Swapping residues in a minibinder against a Pseudomonas VWFA protein

The target is a VWFA domain-containing protein from Pseudomonas.

Target sequence: MKSMLRKILIAAMLLPAATMAAERNDMASCYEASRLTEFKPAPSGRQLVIIVDQTIKMPEDIQRSAWEKIDRFVQPGDQVKLYTFSAFVPGEYMRLQADVTLEVPPADTVRNDMGMSKLRQLDACMKTQKASFVRGVGGLFVKAMRDANNDNPKSEILHALREVGSDMSQQSARDRVVFLISDMLENSDYASFYANSAIQNLNVAQEIKKASDKSLFSDLSGARVYVAGAGLVTDSIKQKYRSGKTMDLLNEFWSSYFEKSNSRLEAFGTPMLNVDLK

Starting binder: DDFDEIIEDVDDAEDGTWSKVIEADEDDKFRAYVSIEKDENGGDDIDGSPYRLTIIFAENPEEALAAAE

Predicted structure:
């Protein structure tokens, strides 16, 4: 019994390496790969959260413009999360497709303290990180856009934003940007932004009250929100003009929603987003 | 254009999966290995298969993949 307890204690001490839970990062560390982990800088504290609404198919020019903005925004040290949502399966409509943190290169003064062989490996690794991000996360982004379809019976954007807000807040960040690629047209059991096969002129106060009554405000942790694709409709609806009033009311609803969700709507592309993420 | 290259990767993918090798320099032994594979636990979902991105830097991808899991 005593020898079994000693063996159990030794095995338990070898097992607790798993108790140091690492945050998800789909990109391996260049500092770890080069055995320079003690020199790894802190991340920038910047977080980009990309959310793809798969309940509407985006034209390729919107897809390309959105990716170009992502690519221009992302810098060394940034965390990038890619979420997708659909309405195919109740309770499983949101997925975290990618979670990547790019690393900060070493400062010149720190480089002098590294071994020459290890530093050469680190520099080689660091040269590949942006391209690896582009090919990997870019590939999943394009795949998410292609897996989207117009035949979904529902689009539960409010519910998706609640779940994303809860999940993204589990990781600390000093500066959060949310990039939402969606038509922003709620169509659920509790609200519909459609009427007579067109985008309705929203009663903003009423739609906000519905969101409040269903506890559908999010907590986006102080994020600045950018939208691409707002007001995009299917071909049968595209022949109806989207009036300036209709789009202004849609913008007013979402501005109010994000303000009440610990965030701010910075830009609302209807459907093309014409500003960079900042 | 990087977006055109991303499109080509997705177009050429078999069953939504693909991998690429990214070199820093021609003579460098260490490379970045970028892979998009079906998640074993997610492949049976009725709303589609989730995909898992893995990016590693190694001389030998099999050893680095085992360590990363």
């Amino acid at each position: 019994m005593k020898s079994m307890l000693r063996k159990i204690l030794i095995a338990a001490m070898l097992l607790p390496a798993a108790t140091m839970a690492a945050e998800r990062n789909d990109m391996a560390s260049c500092y770890e790969a080069s055995r320079l982990t003690e020199f790894k800088p802190a991340p920038s504290g910047r977080q980009l959260v990309i959310i793809v609404d798969q309940t509407i198919k985006m034209p390729e020019d919107i897809q390309r413009s959105a990716w170009e903005k992502i690519d221009r925004f992302v810098q060394p040290g940034d965390q990038v999360k890619l979420y997708t949502f659909s309405a195919f399966v109740p309770g499983e409509y949101m997925r975290l497709q990618a979670d990547v943190t790019l690393e900060v290169p070493p400062a010149d003064t720190v480089r002098n303290d590294m071994g020459m062989s290890k530093l050469r490996q680190l520099d080689a690794c660091m040269k590949t990180q942006k391209a690896s991000f582009v090919r990997g996360v870019g590939g999943l982004f394009v795949k998410a856009m292609r897996d989207a379809n117009n035949d979904n019976p529902k689009s539960e954007i409010l519910h998706a934003l609640r779940e994303v807000g809860s999940d993204m807040s589990q990781q600390s960040a000093r500066d959060r940007v949310v990039f939402l690629i969606s038509d922003m047209l709620e169509n659920s059991d509790y609200a519909s932004f459609y009427a007579n096969s067109a985008i309705q002129n929203l009663n903003v106060a009423q739609e906000i009250k519905k969101a409040s009554d269903k506890s559908l405000f999010s907590d986006l942790s102080g994020a600045r929100v950018y939208v691409a694709g707002a007001g995009l409709v299917t071909d049968s609806i595209k022949q109806k003009y989207r009036s300036g009033k209709t789009m202004d009311l849609l913008n007013e609803f979402w501005s109010s929603y994000f303000e009440k969700s610990n965030s701010r709507l910075e830009a609302f592309g209807t459907p093309m987003l014409n500003v960079d993420l900042k | 254009d990087d977006f055109d290259e991303i499109i080509e990767d997705v177009d050429d993918a078999e069953d939504g999966t693909w991998s690429k090798v990214i070199e820093a320099d021609e003579d460098d032994k260490f490379r970045a290995y970028v892979s998009i594979e079906k998640d074993e636990n997610g492949g049976d979902d009725i709303d589609g298969s989730p995909y898992r991105l893995t990016i590693i830097f190694a001389e030998n991808p099999e050893e680095a993949l085992a360590a990363a899991e």

All structures and outcomes here are computed predictions, not measurements.

Problem 1. Would swapping the starting binder's lysine 20 to tryptophan, alanine 24 to tryptophan and phenylalanine 57 to valine hurt binding?

Solution. Yes, it's predicted to hurt badly, so the start remains the current lead. The smaller Val57 keeps target Cys125 but loses Ala124, and binder Asp25 loses its salt bridge to target Lys127. These losses may outweigh the tryptophans' added packing.

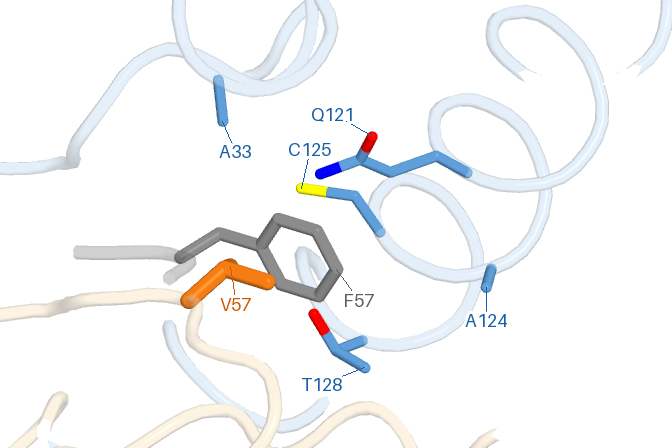
Phenylalanine 57 (gray) to valine (orange), with target Ala124, Cys125 and their neighbors in blue. These views use one predicted model apiece and draw its polar contacts as dashes; the text counts only contacts that most of the models share.

Problem 2. Describe how binding compares with the current lead after swapping aspartate 4 to glutamate, isoleucine 55 to leucine and phenylalanine 57 to leucine.

Solution. It is predicted to be weaker. In the binder's third strand, Ile55 makes backbone hydrogen bonds with target Asp26 and Ala28. Leu55 loses both, plausibly loosening an anchor, while Glu4 approaches the target's like-charged Glu60.

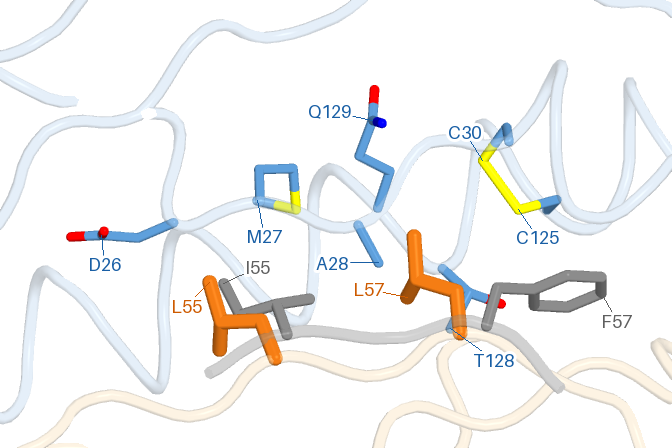
Isoleucine 55 and phenylalanine 57 to leucine, near target Asp26, Ala28 and Cys125.

Problem 3. True or false: swapping aspartate 4 to glutamate, alanine 32 to methionine and isoleucine 36 to leucine strengthens binding.

Solution. False; predicted binding weakens. Glu4 preserves the salt bridge to target Arg64. In the binder's second strand, Met32 adds target Ser132 and Leu36 loses target Gly139. These small changes don't clearly explain the decline.

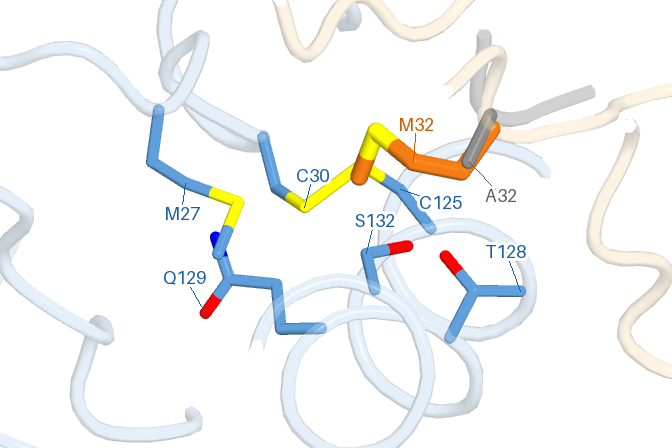
Alanine 32 to methionine, near target Thr128 and Ser132.

Problem 4. Up, down or flat: where does binding go with aspartate 45 to proline, threonine 54 to asparagine and isoleucine 55 to leucine?

Solution. Sharply down, in the prediction. Pro45 gains a backbone hydrogen bond with target Arg95, but Asn54 drifts from target Asp26, and Leu55 again loses its bond there. Isoleucine's branching near the backbone may suit this strand better.

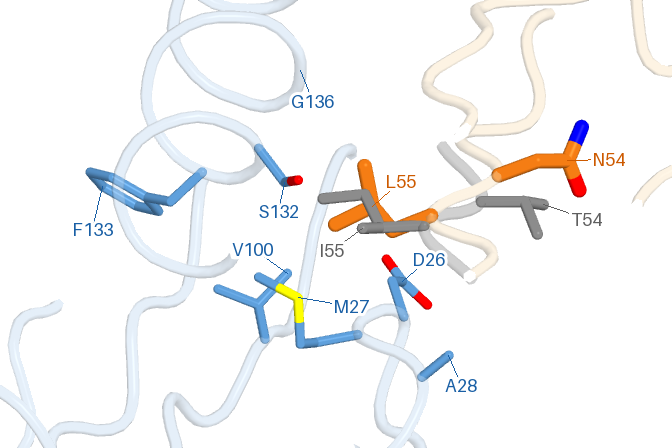
Isoleucine 55 to leucine and threonine 54 to asparagine, near target Asp26, Met27 and Ala28.

Problem 5. How does a variant with glutamate 5 to alanine, isoleucine 7 to leucine and isoleucine 36 to arginine stack up against the current lead?

Solution. Behind it on predicted binding. Charge is a likely reason: Ala5 gives up a salt bridge to target Arg135, and Arg36 brings a positive charge beside target Lys143. Leu7 still meets target Val142.

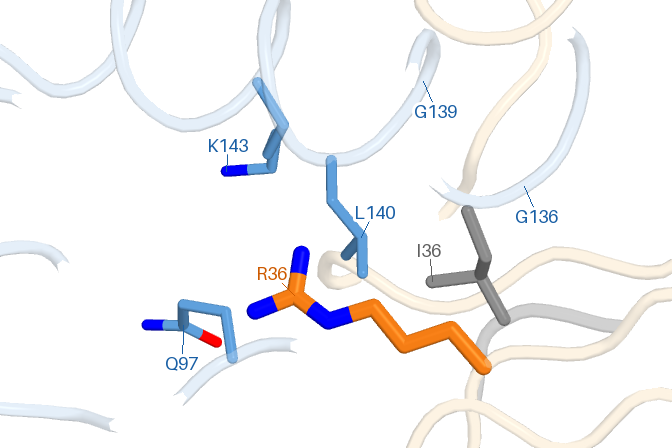
Isoleucine 36 to arginine, near target Leu140 and Lys143.

Problem 6. Say plainly whether swapping isoleucine 6 to arginine, glycine 16 to proline and isoleucine 22 to leucine helps or harms binding.

Solution. It harms predicted binding severely. No reliable bound arrangement emerges, so the cause is uncertain. Ile6, in the binder's first helix, normally nestles against target Trp67, Val134, Gly138 and Val142, a nonpolar patch probably inhospitable to arginine.

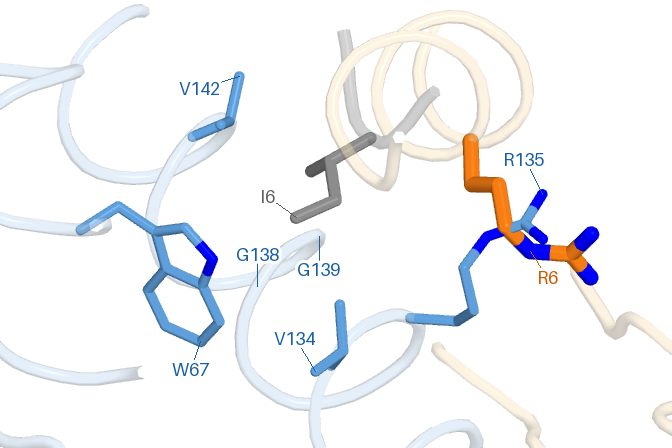
Isoleucine 6 to arginine, overlaid on the earlier design's pose near target Trp67, Val134 and Val142.

Problem 7. Would swapping threonine 17 to asparagine, lysine 20 to valine and phenylalanine 30 to methionine hurt binding?

Solution. No, it is expected to help, and all three swaps enter the current lead. Val20 replaces a like charge beside target Arg135 with packing. Flexible Met30 reaches target Gln121, Ala124 and Cys125, where phenylalanine met only Gln121. Either could contribute; Asn17 makes no lasting contact.

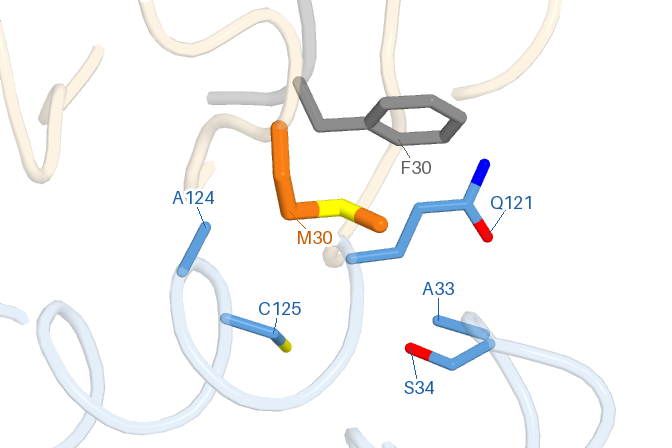
Phenylalanine 30 to methionine, near target Gln121, Ala124 and Cys125.

Problem 8. Describe how binding compares with the current lead after swapping isoleucine 7 to leucine, lysine 29 to proline and alanine 32 to glycine.

Solution. It is predicted to be far weaker, with no trustworthy placement on the target. Binder Ala32 only grazes target Thr128 and Ser132, so glycine might act by destabilizing the strand, though contacts cannot confirm this.

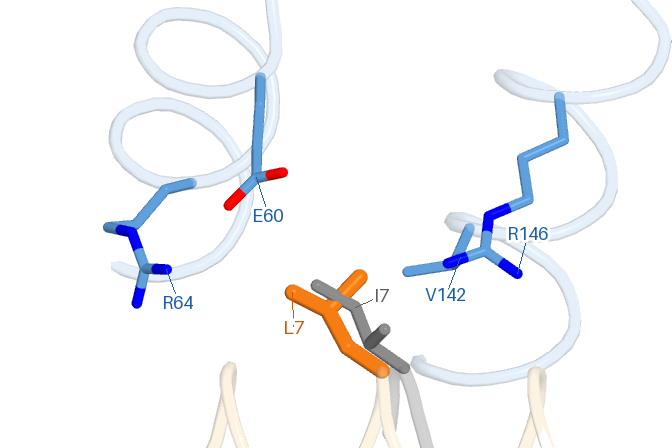
Isoleucine 7 to leucine, near target Arg64 and Val142.

Problem 9. True or false: swapping aspartate 1 to asparagine, tyrosine 33 to leucine and leucine 53 to proline strengthens binding.

Solution. False; modelled binding gets weaker. Pro53 keeps target Asp26 and Leu140 but loses Gly136. Lacking a backbone amide hydrogen, proline may also disturb the third strand. The other new residues make no stable target contact.

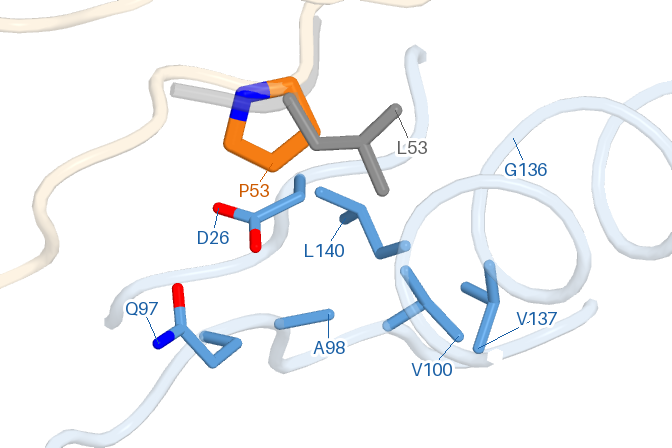
Leucine 53 to proline, near target Asp26, Gly136 and Leu140.

Problem 10. Up, down or flat: where does binding go with tryptophan 18 to phenylalanine, glutamate 23 to alanine and lysine 29 to proline?

Solution. Roughly flat, as computed, so the current lead stays. The smaller Phe18 largely withdraws from target Arg135, while Pro29, in a loop, gains target Arg120, Gln121 and Ala124. Loss and gain may cancel.

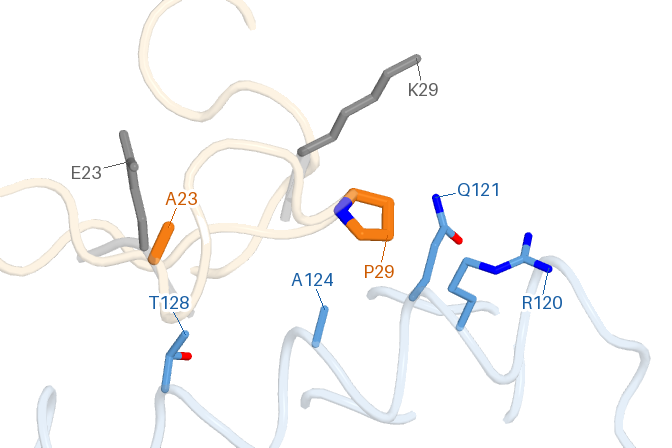
Lysine 29 to proline and glutamate 23 to alanine, near target Arg120, Ala124 and Thr128.

Problem 11. How does a variant with glutamate 5 to alanine, isoleucine 46 to glutamate and serine 49 to alanine stack up against the current lead?

Solution. Roughly level in the prediction, and it is not kept. Glu46 loses isoleucine's contacts with target Met94, Leu96 and Asp167, and Ala49 loses serine's hydrogen bond to target Gln97. This binder loop seems to contribute little.

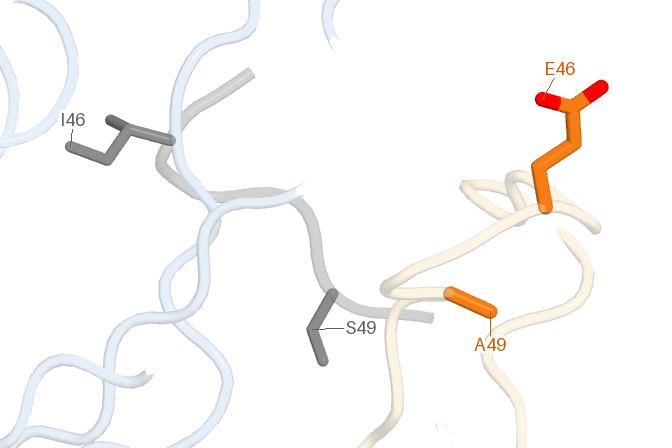
Isoleucine 46 to glutamate and serine 49 to alanine, with the old binder overlaid on the new pose.

Problem 12. Say plainly whether swapping isoleucine 22 to leucine, glutamate 23 to serine and leucine 65 to isoleucine helps or harms binding.

Solution. Neither, really, by prediction, so the current lead stands. The binder shifts, and Leu22 keeps target Ala131 and Ser132 while losing Thr128 and Arg135, suggesting some tolerance in the first strand. Ile65 lies off the interface.

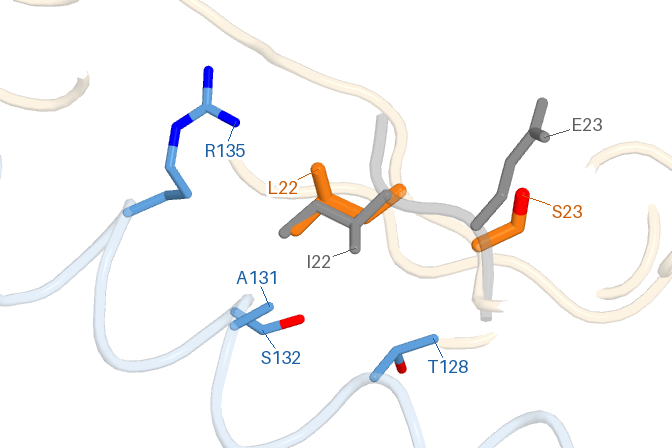
Isoleucine 22 to leucine and glutamate 23 to serine, near target Thr128, Ala131 and Ser132.

Problem 13. Would swapping leucine 53 to tyrosine, leucine 65 to isoleucine and alanine 68 to threonine hurt binding?

Solution. Yes, it's predicted to hurt greatly. Of these positions, only 53 meets the target. Tyrosine gains a hydrogen bond to target Ser132's backbone but loses target Leu140. Its ring may be too bulky against that helix.

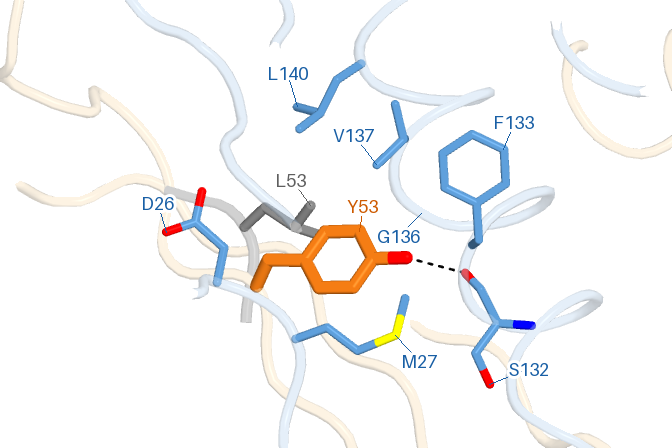
Leucine 53 to tyrosine, near target Met27, Ser132 and Gly136.

Problem 14. Describe how binding compares with the current lead after swapping aspartate 11 to glutamate, leucine 53 to tyrosine and alanine 68 to leucine.

Solution. Predicted binding is much weaker. Glu11 retains the salt bridge to target Arg146, and Tyr53 now keeps target Leu140. Both tyrosine variants separate binder Trp18 from target Arg135, so the ring may displace nearby packing, although neither trial isolates it.

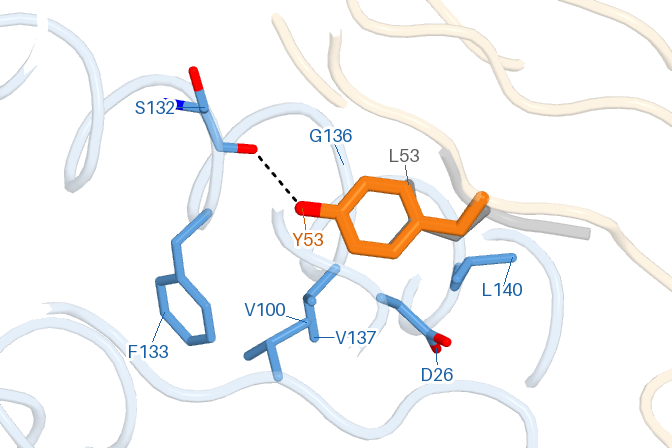
Leucine 53 to tyrosine, near target Val100, Ser132 and Leu140.

Problem 15. True or false: swapping glutamate 23 to alanine, glycine 42 to proline and serine 49 to alanine strengthens binding.

Solution. True, predicted binding improves, and this becomes the current lead. Ala49 rests against target Gln97 without serine's hydrogen bond, and Ala23 still skims target Thr128. Pro42 makes no lasting contact but may stiffen its loop, where binder Asp45 gains a backbone hydrogen bond to target Arg95. No single swap can be credited.

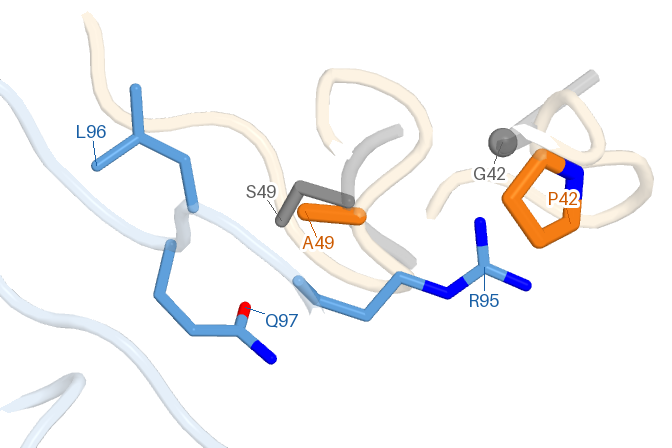
Serine 49 to alanine and glycine 42 to proline, near target Arg95 and Gln97.

Problem 16. Up, down or flat: where does binding go with phenylalanine 3 to tryptophan, alanine 24 to tryptophan and isoleucine 55 to leucine?

Solution. Far down, as modelled. Trp3 preserves phenylalanine's packing and adds a hydrogen bond to target Glu60, while Trp24 trades target Lys127 for Ala124, Cys125 and Thr128. Leu55 loses both backbone bonds to target Asp26 and Ala28, making it a recurring suspect.

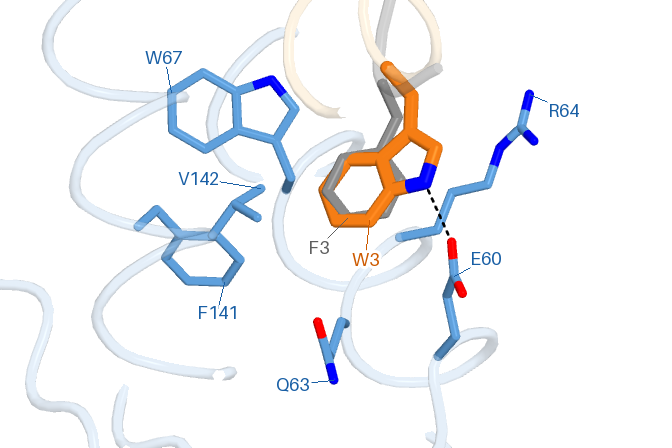
Phenylalanine 3 to tryptophan, near target Glu60, Trp67 and Phe141.

Problem 17. How does a variant with aspartate 11, glycine 43 and aspartate 44 each swapped to glutamate stack up against the current lead?

Solution. About level on predicted binding, so it is not adopted. Glu11 still pairs with target Arg146, Glu43 keeps a backbone bond to target Arg95, and Glu44 stays peripheral, which may explain why little changes.

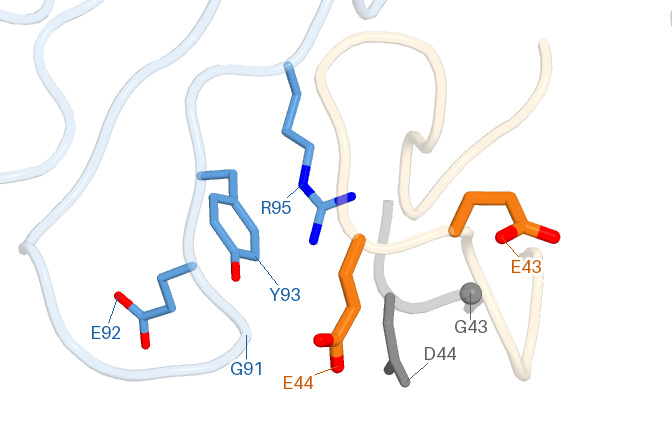
Glycine 43 and aspartate 44 to glutamate, near target Gly91 and Arg95.

The best design overall combines the swaps of trials 7 and 15: DDFDEIIEDVDDAEDGNWSVVIAADEDDKMRAYVSIEKDENPGDDIDGAPYRLTIIFAENPEEALAAAE

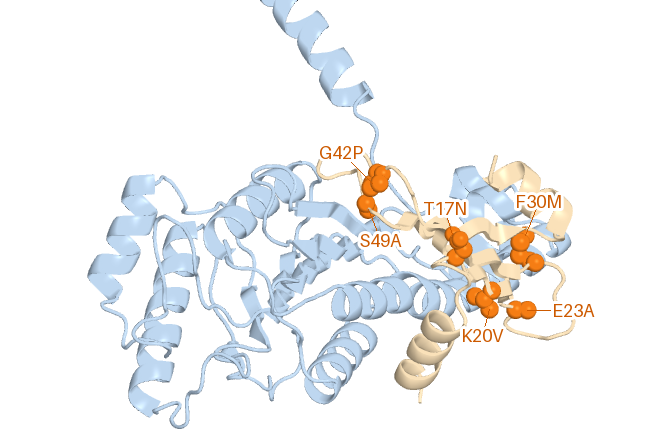
The final complex, with the target pale blue, the binder pale orange and side chains differing from the start as orange spheres.

The predictions favor a binder helix with nonpolar Phe3, Ile6, Ile7 and Val10 covering the target patch around Trp67 and Val142, edged by acidic residues facing target Arg64, Arg135 and Arg146. On the binder's strands, they favor Ile55 bonded through its backbone to target Asp26 and Ala28, and medium-sized aliphatic Leu53 and Ile36 against target Leu140. Uncharged Val20, flexible Met30 and rigid Pro42 belong to the favored binder combinations.

The predictions disfavor binders carrying leucine at 55, tyrosine or proline at 53, arginine at 6 or 36, tryptophan at 24, glycine at 32 or a smaller residue replacing Phe57, though each appears only alongside other swaps.